Client: I have a computed complex between a DUF4326 domain-containing protein and a nanobody, and I want to know which changes improve it.
Target: METTVVRLRRQGGKVVQDCDVYIGRRCNMGGWNLPESKWANPFKIGTDGTRDEVIQKYYNHIVSKPELISSLHELRGKRLGCWCKPNPCHGDILLYILQQYSNTQS
Starting nanobody: QVQLVESGGGLVQAGGSLRLSCAASRSDYKIFIMGWYRQAPGKQRELVADISKLRHAIYADSVKGRFTIARDNAKNTAYLQMNSLKPEDTAVYYCNAFVLRRGFETLWGQGTQVTVSS

The two are predicted to dock like this:
Amino acid sequence: METTVVRLRRQGGKVVQDCDVYIGRRCNMGGWNLPESKWANPFKIGTDGTRDEVIQKYYNHIVSKPELISSLHELRGKRLGCWCKPNPCHGDILLYILQQYSNTQS
Amino acid sequence: QVQLVESGGGLVQAGGSLRLSCAASRSDYKIFIMGWYRQAPGKQRELVADISKLRHAIYADSVKGRFTIARDNAKNTAYLQMNSLKPEDTAVYYCNAFVLRRGFETLWGQGTQVTVSS
Repeated sequence: METTVVRLRRQGGKVVQDCDVYIGRRCNMGGWNLPESKWANPFKIGTDGTRDEVIQKYYNHIVSKPELISSLHELRGKRLGCWCKPNPCHGDILLYILQQYSNTQS
Repeated sequence: QVQLVESGGGLVQAGGSLRLSCAASRSDYKIFIMGWYRQAPGKQRELVADISKLRHAIYADSVKGRFTIARDNAKNTAYLQMNSLKPEDTAVYYCNAFVLRRGFETLWGQGTQVTVSS
């Protein structure tokens, strides 16, 4: 099953788009109670740069942390939940990294 | 269409040096990450080094201290300086780029052979 990035959504108080792994920042709004993900992008658009720049900073953040690299298997075949789609975001970096590390096990 | 144009490679004695280059043929893509992977016969393709547009470089443990990756953002070109080459470095080296146009795409070069003789 292919790993994907999905945007979490509610309609009328009901979850209409959920995820298998949440990859965003802490969210306690809109009926959500989601703790900060270890996969969250710590860089904010505006404060830390443009959208492109924070995406690139996220790449360096992930690959510089061996504990995150060793945990990539948790994401394989999962719907990764965020708030960013359809815009480019850190979820796209995770998909790229998973693609590059997909053949390291054999 | 963006294509990766690779140059460098060849046959070298152990202890020698080679420099690989990889240039994007067009600049209408945003090039986030450029780097090299290598594949020896019977082995899986593995990361050698890559470098972000912000010039943060990543190296495989097996090449740290011997290889240096650099990037010229104005020319959309990456360079891999390979020093103190060992027979174990023998492989086909593939340039790789992570780019954005309409969506993210991963691009691969055709590969260049590096052979290190003892």
How does the starting design sit?

Consultant: Residues are numbered sequentially along each chain, not by an antibody scheme. The complexes are modelled and the rankings computed from them; no affinity has been measured.

The nanobody lies across two helical stretches of the target, roughly residues 52–63 and 92–104, and also touches the loop at Pro88. From CDR1, Lys30 forms a salt bridge with target Asp52, Phe32 covers Asp52, Ile55 and Gln56, and Ile33 rests on Tyr59 and Tyr96. In CDR2, Asp50 hydrogen-bonds Tyr59, the backbones of Lys53 and Leu54 hydrogen-bond Gln56, and Ile58 meets Tyr59 and Val63. In CDR3, Asn96 and Phe98 meet Tyr96, Leu100 and Phe104 reach Pro88, and Thr106 hydrogen-bonds Gln99. This design is the first reference.

Client: Start with CDR2. What does Leu54Tyr do?

Consultant: The mutant ranks worse than the reference, which stays. Leu54 touches target Gln56 and Lys57, and its backbone hydrogen-bonds Gln56. Tyr54 keeps only the side-chain contact with Gln56. Probably the larger aromatic ring fits less well here than leucine.

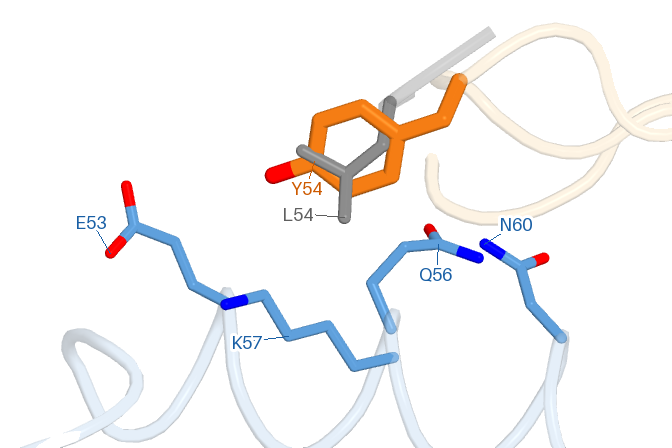
Leu54Tyr, with the old side chain in gray, the new one in orange and target residues Glu53, Gln56, Lys57 and Asn60 in blue. The close-ups each come from a single predicted structure, whose polar contacts are dashed; the discussion ignores those that don't recur across predictions.

Client: And Leu100Lys, in CDR3?

Consultant: It ranks about level with the reference, so nothing is carried forward. Leu100 lies against target Pro88, and so does Lys100. A likely reason is that lysine's long carbon chain can replace leucine's greasy contact.

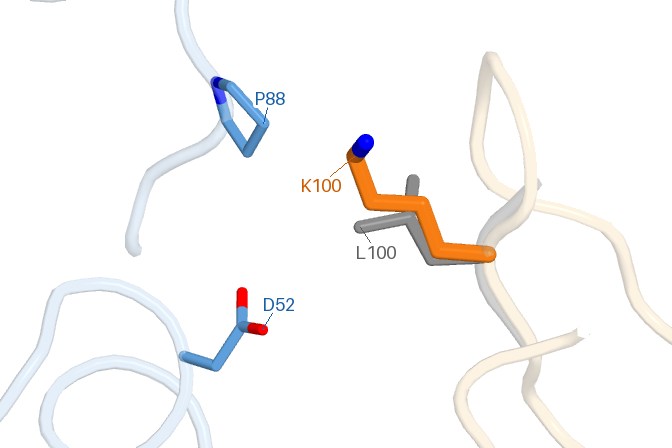
Leu100Lys beside target residues Asp52 and Pro88.

Client: Ser52 is small. What if it becomes arginine, Ser52Arg?

Consultant: That mutant is predicted to bind more weakly, and the reference is kept. Ser52, in CDR2, only grazes target Gln56 and Asn60. The model cannot place Arg52 with confidence, so no dependable contact replaces that light touch. The spot may simply suit a small side chain better than a long, charged one.

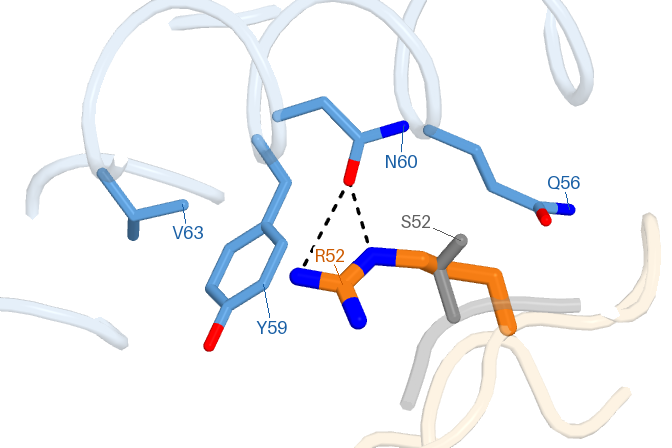
Ser52Arg, shown with target residues Gln56, Tyr59, Asn60 and Val63.

Client: Next, Thr106Asn, late in CDR3.

Consultant: This one ranks better and becomes the new reference, so Asn106 is carried forward. Both side chains hydrogen-bond target Gln99. Around them, Asp50 gains a hydrogen bond to Tyr96, while Asn96 loses its own to Tyr96 and Phe98 loses contact with Ile93. Asparagine's amide may suit this glutamine-rich patch better than threonine's hydroxyl, though the mixed gains and losses don't settle it.

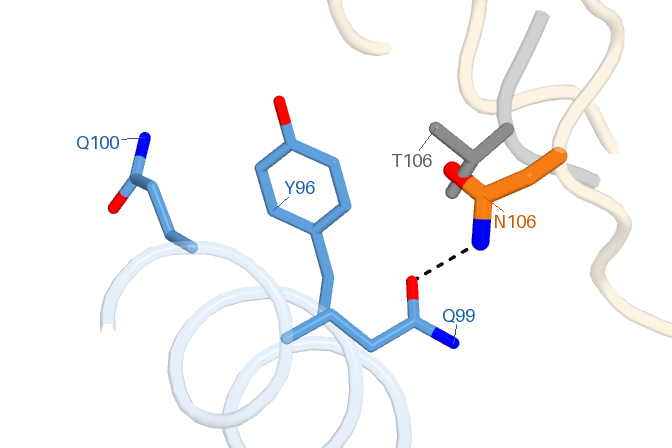
Thr106Asn facing target residues Tyr96, Gln99 and Gln100.

Client: With Asn106 in place, how does Phe98Glu fare?

Consultant: Far worse; the reference stands. Phe98 rests against target Tyr96 from CDR3, whereas Glu98 has no reliably modelled position. The plain inference is that a negative charge is a poor substitute for a greasy ring against that tyrosine.

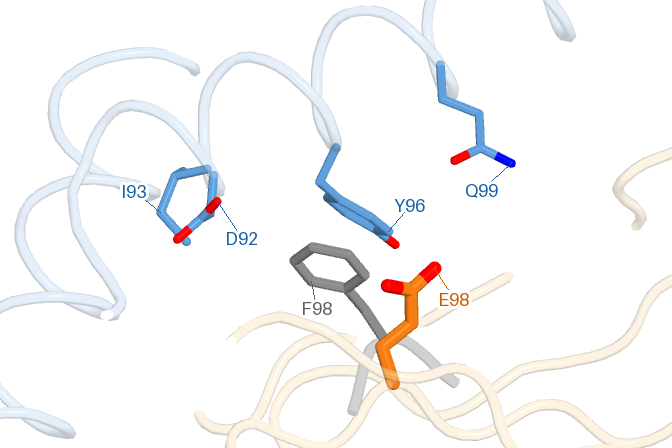
Phe98Glu near target residues Asp92, Ile93, Tyr96 and Gln99.

Client: What about its neighbor, Asn96Val?

Consultant: The mutant ranks worse and is not kept. In the current reference Asn96 makes only slight contact with target Tyr96, and Val96 makes no lasting contact at all. Valine also gives up the polar side chain, which may matter beside the tyrosine's hydroxyl.

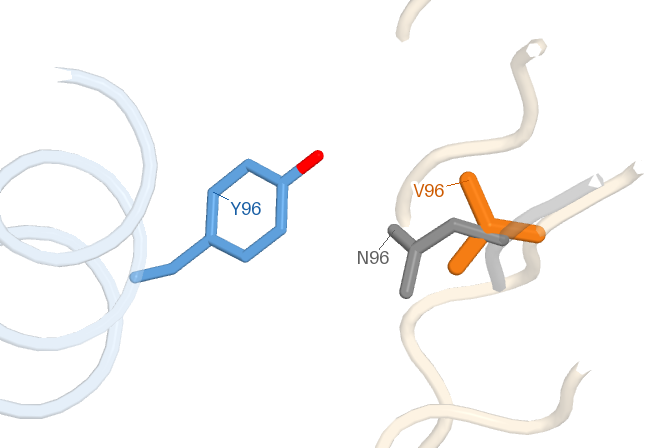
Asn96Val and target residue Tyr96.

Client: Asp50Met removes a charge in CDR2. Does that help?

Consultant: No, it is predicted to bind more weakly, so Asp50 stays. Asp50 hydrogen-bonds two target tyrosines, Tyr59 and Tyr96. Met50 lies against Tyr96 and Gln100 instead, and loses Tyr59. Methionine's greasy side chain cannot readily replace those polar bonds, which probably accounts for the drop.

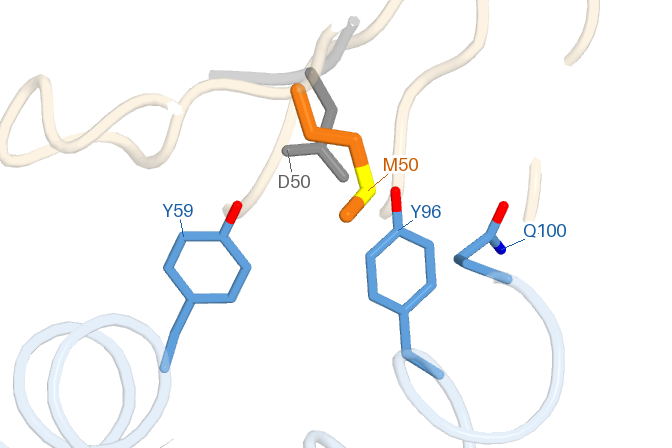
Asp50Met with target residues Tyr59, Tyr96 and Gln100.

Client: Moving to CDR1, what happens with Phe32Pro?

Consultant: The mutant ranks far worse, and the reference is unchanged. Phe32 spreads over target Asp52, Ile55 and Gln56. Pro32 cannot be placed confidently, and those contacts go. Losing the broad aromatic surface is the likeliest cause.

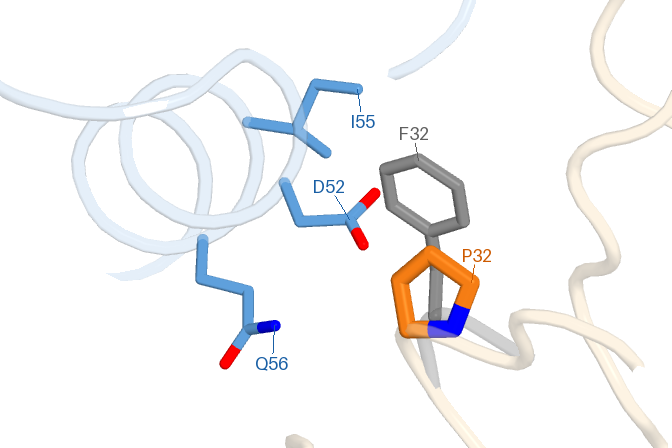
Phe32Pro over target residues Asp52, Ile55 and Gln56.

Client: Now a pair, Arg55Met/Phe98Leu.

Consultant: Together they rank better, and both are carried into the new reference. Residue 55, in CDR2, has no lasting target contact before or after. Leu98 stays against target Tyr96, as Phe98 did. Asn96 now hydrogen-bonds Tyr96 and Gln100, while Asp50 loses its bond to Tyr96 and Lys53 its side-chain contact with Gln56. Leucine may keep enough greasy surface at 98, but the mutations were not tried separately, so neither can claim the gain.

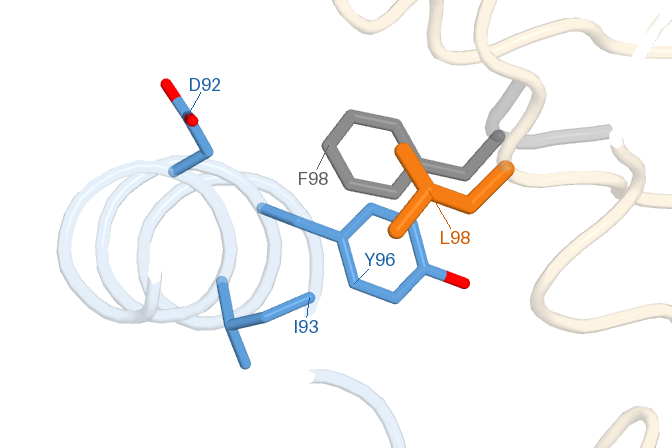
Phe98Leu, with target residues Asp92, Ile93 and Tyr96.

Client: Back to position 32. Asp52 is close by, so does a positive charge work, as in Phe32Arg?

Consultant: It ranks far worse, and Phe32 remains. The phenylalanine still covers target Asp52, Ile55 and Gln56, but Arg32 has no trustworthy position. Whatever attraction Asp52 might offer, it does not appear to make up for the lost aromatic surface.

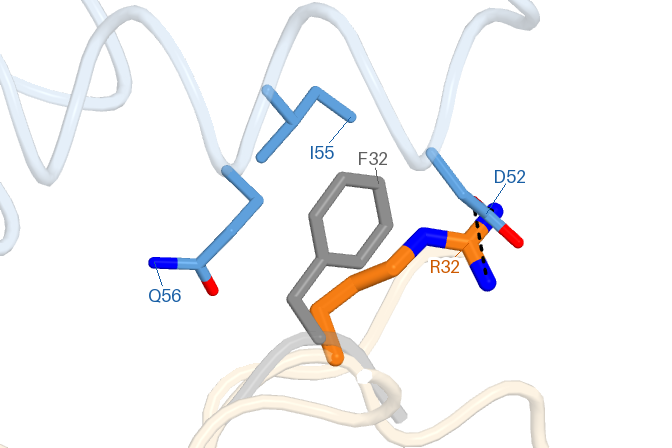
Phe32Arg at target residues Asp52, Ile55 and Gln56.

Client: Does arginine at 52 do better with a trimmed neighbor, in Ile33Val/Ser52Arg?

Consultant: The double mutant still ranks worse than the reference, so neither mutation is kept. Val33 touches target Tyr59 but no longer Tyr96, which Ile33 reaches. Arg52 is placed this time, lying against Tyr59 and hydrogen-bonding Asn60. Meanwhile Asp50 loses its side-by-side contact with Tyr59, and Lys53 its backbone hydrogen bond to Gln56. The new arginine contacts seem not to repay those losses, though the pair cannot show how much each mutation costs.

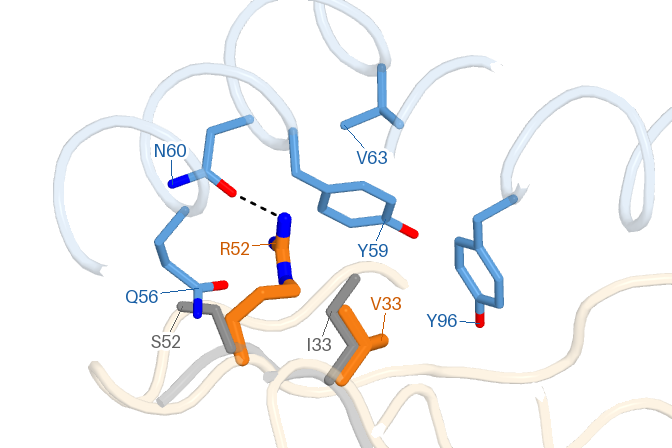
Ile33Val/Ser52Arg among target residues Gln56, Tyr59, Asn60, Val63 and Tyr96.

Client: Ile58Asn swaps a greasy residue for a polar one at the end of CDR2. Outcome?

Consultant: It is predicted to bind more tightly, and Asn58 joins the new reference. Ile58 rests on target Val63; Asn58 gives that up and hydrogen-bonds Asn60. A polar partner for Asn60 may be worth more here than the greasy contact.

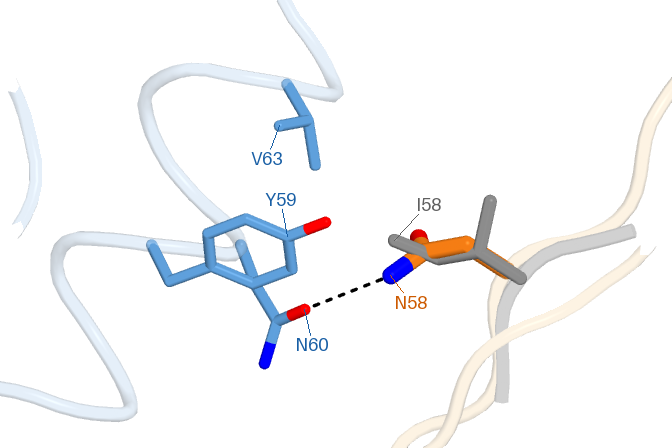
Ile58Asn near target residues Tyr59, Asn60 and Val63.

Client: Then Leu54Ile, a much gentler change than tyrosine?

Consultant: This mutant ranks about even with the reference, which stays. Leu54 now touches target Glu53 as well as Gln56 and Lys57, and its backbone bonds Gln56. Ile54 loses only Glu53. The two side chains are similar in size and greasiness, which fits the flat result.

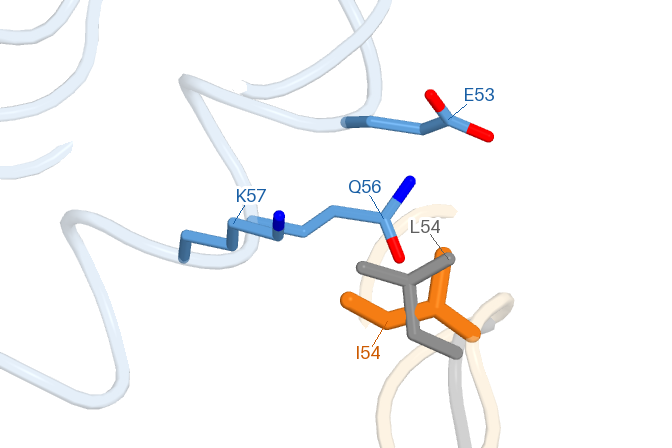
Leu54Ile against target residues Glu53, Gln56 and Lys57.

Client: Ser52Lys/Leu98Ile next.

Consultant: The pair ranks far worse and is dropped. Ser52 grazes target Gln56 and Asn60, and Leu98 rests on Tyr96; neither Lys52 nor Ile98 is placed with confidence. A long charged chain at 52 may be part of the trouble, but the contacts cannot divide the blame.

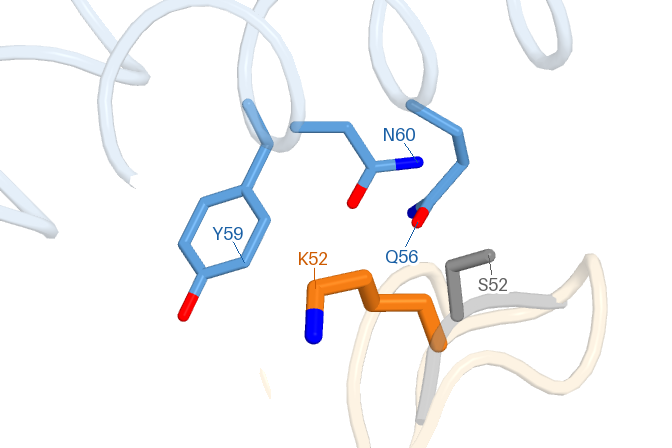
Ser52Lys beside target residues Gln56, Tyr59 and Asn60.

Client: And Leu54His/Asn106Ser?

Consultant: Also far worse, so the reference holds. His54 only brushes target Glu53 and Gln56, losing Lys57 and the backbone bond to Gln56. In the reference, Asn106 lies against Tyr96 and hydrogen-bonds both Gln99 and Gln100; Ser106 keeps Tyr96 but neither hydrogen bond. Ser52 gains contact with Gln56, while Lys53 loses its backbone bond there. Serine's shorter side chain may not reach the glutamines, yet the share of each mutation is unknown.

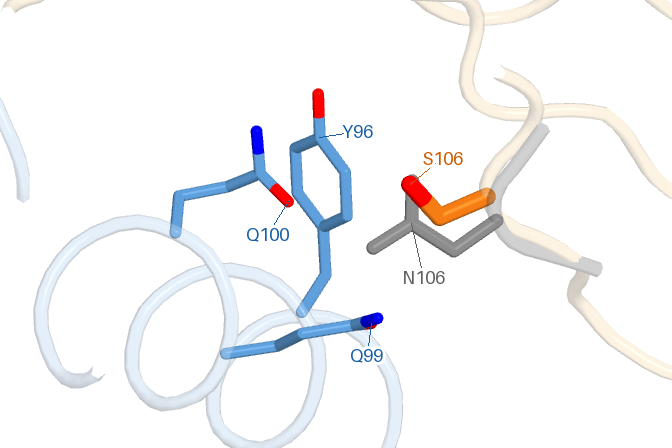
Asn106Ser at target residues Tyr96, Gln99 and Gln100.

Client: Does a small polar residue suit position 52, as in Ser52Asn?

Consultant: It makes little difference: the mutant ranks about the same, and Ser52 is kept. Asn52 grazes target Gln56 and Asn60 just as serine does. Nearby, Leu54's backbone hydrogen bond to Gln56 disappears and one from Phe32's backbone appears. That exchange may explain the level result.

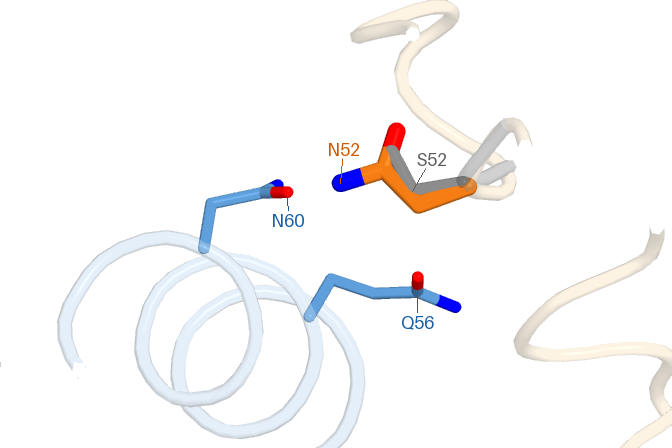
Ser52Asn with target residues Gln56 and Asn60.

Client: Asn106Gln keeps the amide and lengthens the side chain. Is that tolerated?

Consultant: It ranks far worse, and Asn106 stays. Gln106 still touches target Tyr96 and hydrogen-bonds Gln99, but not Gln100. Asn58 also loses its bond to Asn60, and Asn96 its bonds to Tyr96 and Gln100. The extra length probably disturbs a close fit.

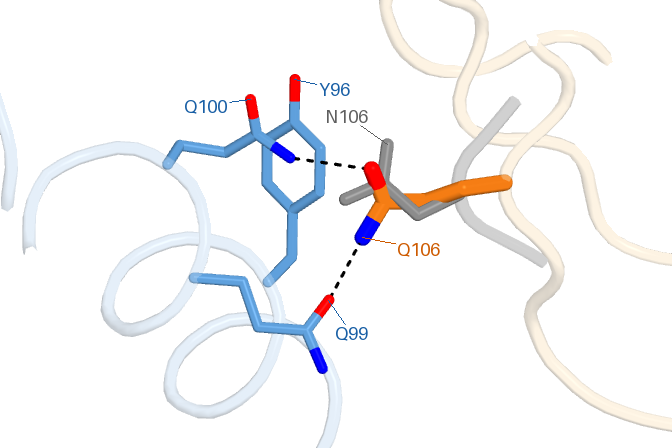
Asn106Gln facing target residues Tyr96, Gln99 and Gln100.

Client: Last, Leu54Arg/Leu98Met, which puts a positive charge near Glu53.

Consultant: The double mutant ranks far worse, so the reference survives. Arg54 does form a salt bridge with target Glu53, but loses Gln56, Lys57 and the backbone bond. Met98 touches Asp92, Ile93 and Tyr96, more than Leu98 does. The contacts alone don't explain so large a drop, or say which mutation causes it.

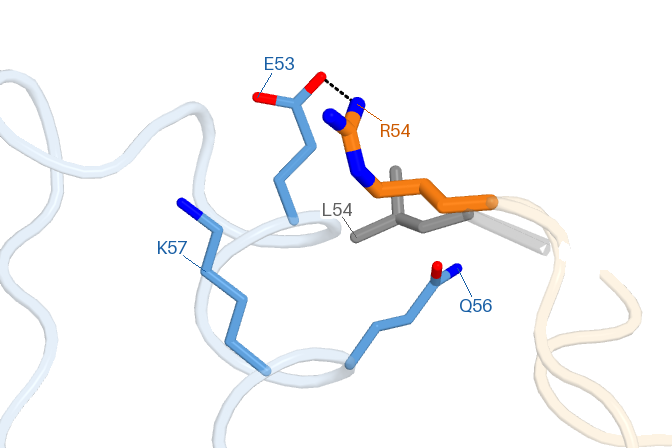
Leu54Arg alongside target residues Glu53, Gln56 and Lys57.

Client: So which design ends up best?

Consultant: The reference carrying Arg55Met, Ile58Asn, Phe98Leu and Thr106Asn. It ranks far better than the starting design, with a confidently modelled interface.
Final nanobody: QVQLVESGGGLVQAGGSLRLSCAASRSDYKIFIMGWYRQAPGKQRELVADISKLMHANYADSVKGRFTIARDNAKNTAYLQMNSLKPEDTAVYYCNALVLRRGFENLWGQGTQVTVSS

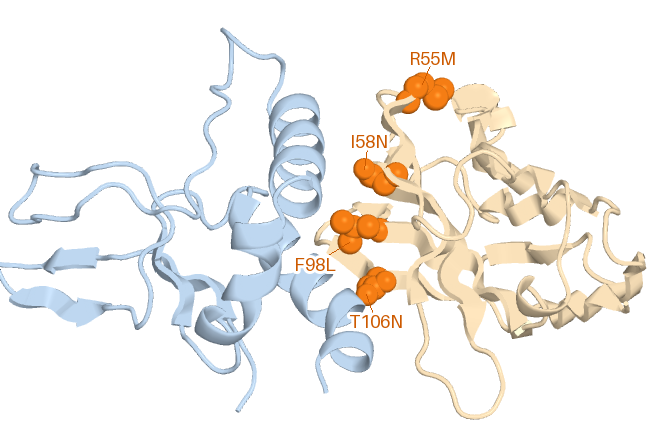
The whole final complex, target in pale blue and nanobody in pale orange, with the changed side chains Met55, Asn58, Leu98 and Asn106 as orange spheres.

Client: What does this target want from a binder?

Consultant: The predictions favor a broad aromatic at binder position 32, over target Asp52, Ile55 and Gln56; proline and arginine both fail badly there. At 54 they favor a compact greasy residue, leucine or isoleucine, over tyrosine; histidine and arginine also do poorly, but only in pairs.

Around target Tyr59, Asn60 and Tyr96, polar groups of the right size matter. Asp50 outranks methionine, Asn96 outranks valine, and Asn58 outranks isoleucine. Asn106 outranks threonine and the longer glutamine; serine there is tested only in a losing pair. Position 52 accepts serine or asparagine, while arginine ranks worse and lysine falls within a failed pair.

Against Tyr96, position 98 favors a greasy side chain over glutamate. Leucine looks good there, but its gain is shared with Arg55Met, and the isoleucine and methionine results are clouded by partner mutations. Position 100 is forgiving, taking leucine or lysine against Pro88. Lys30, His56 and Phe104 also make contacts in the final model, but no mutation tests them.

The things to avoid are charge at 98, loss of the ring at 32, and extra length at 52 or 106. A new contact is no guarantee either: arginine gains bonds at both 52 and 54 in mutants that still rank lower.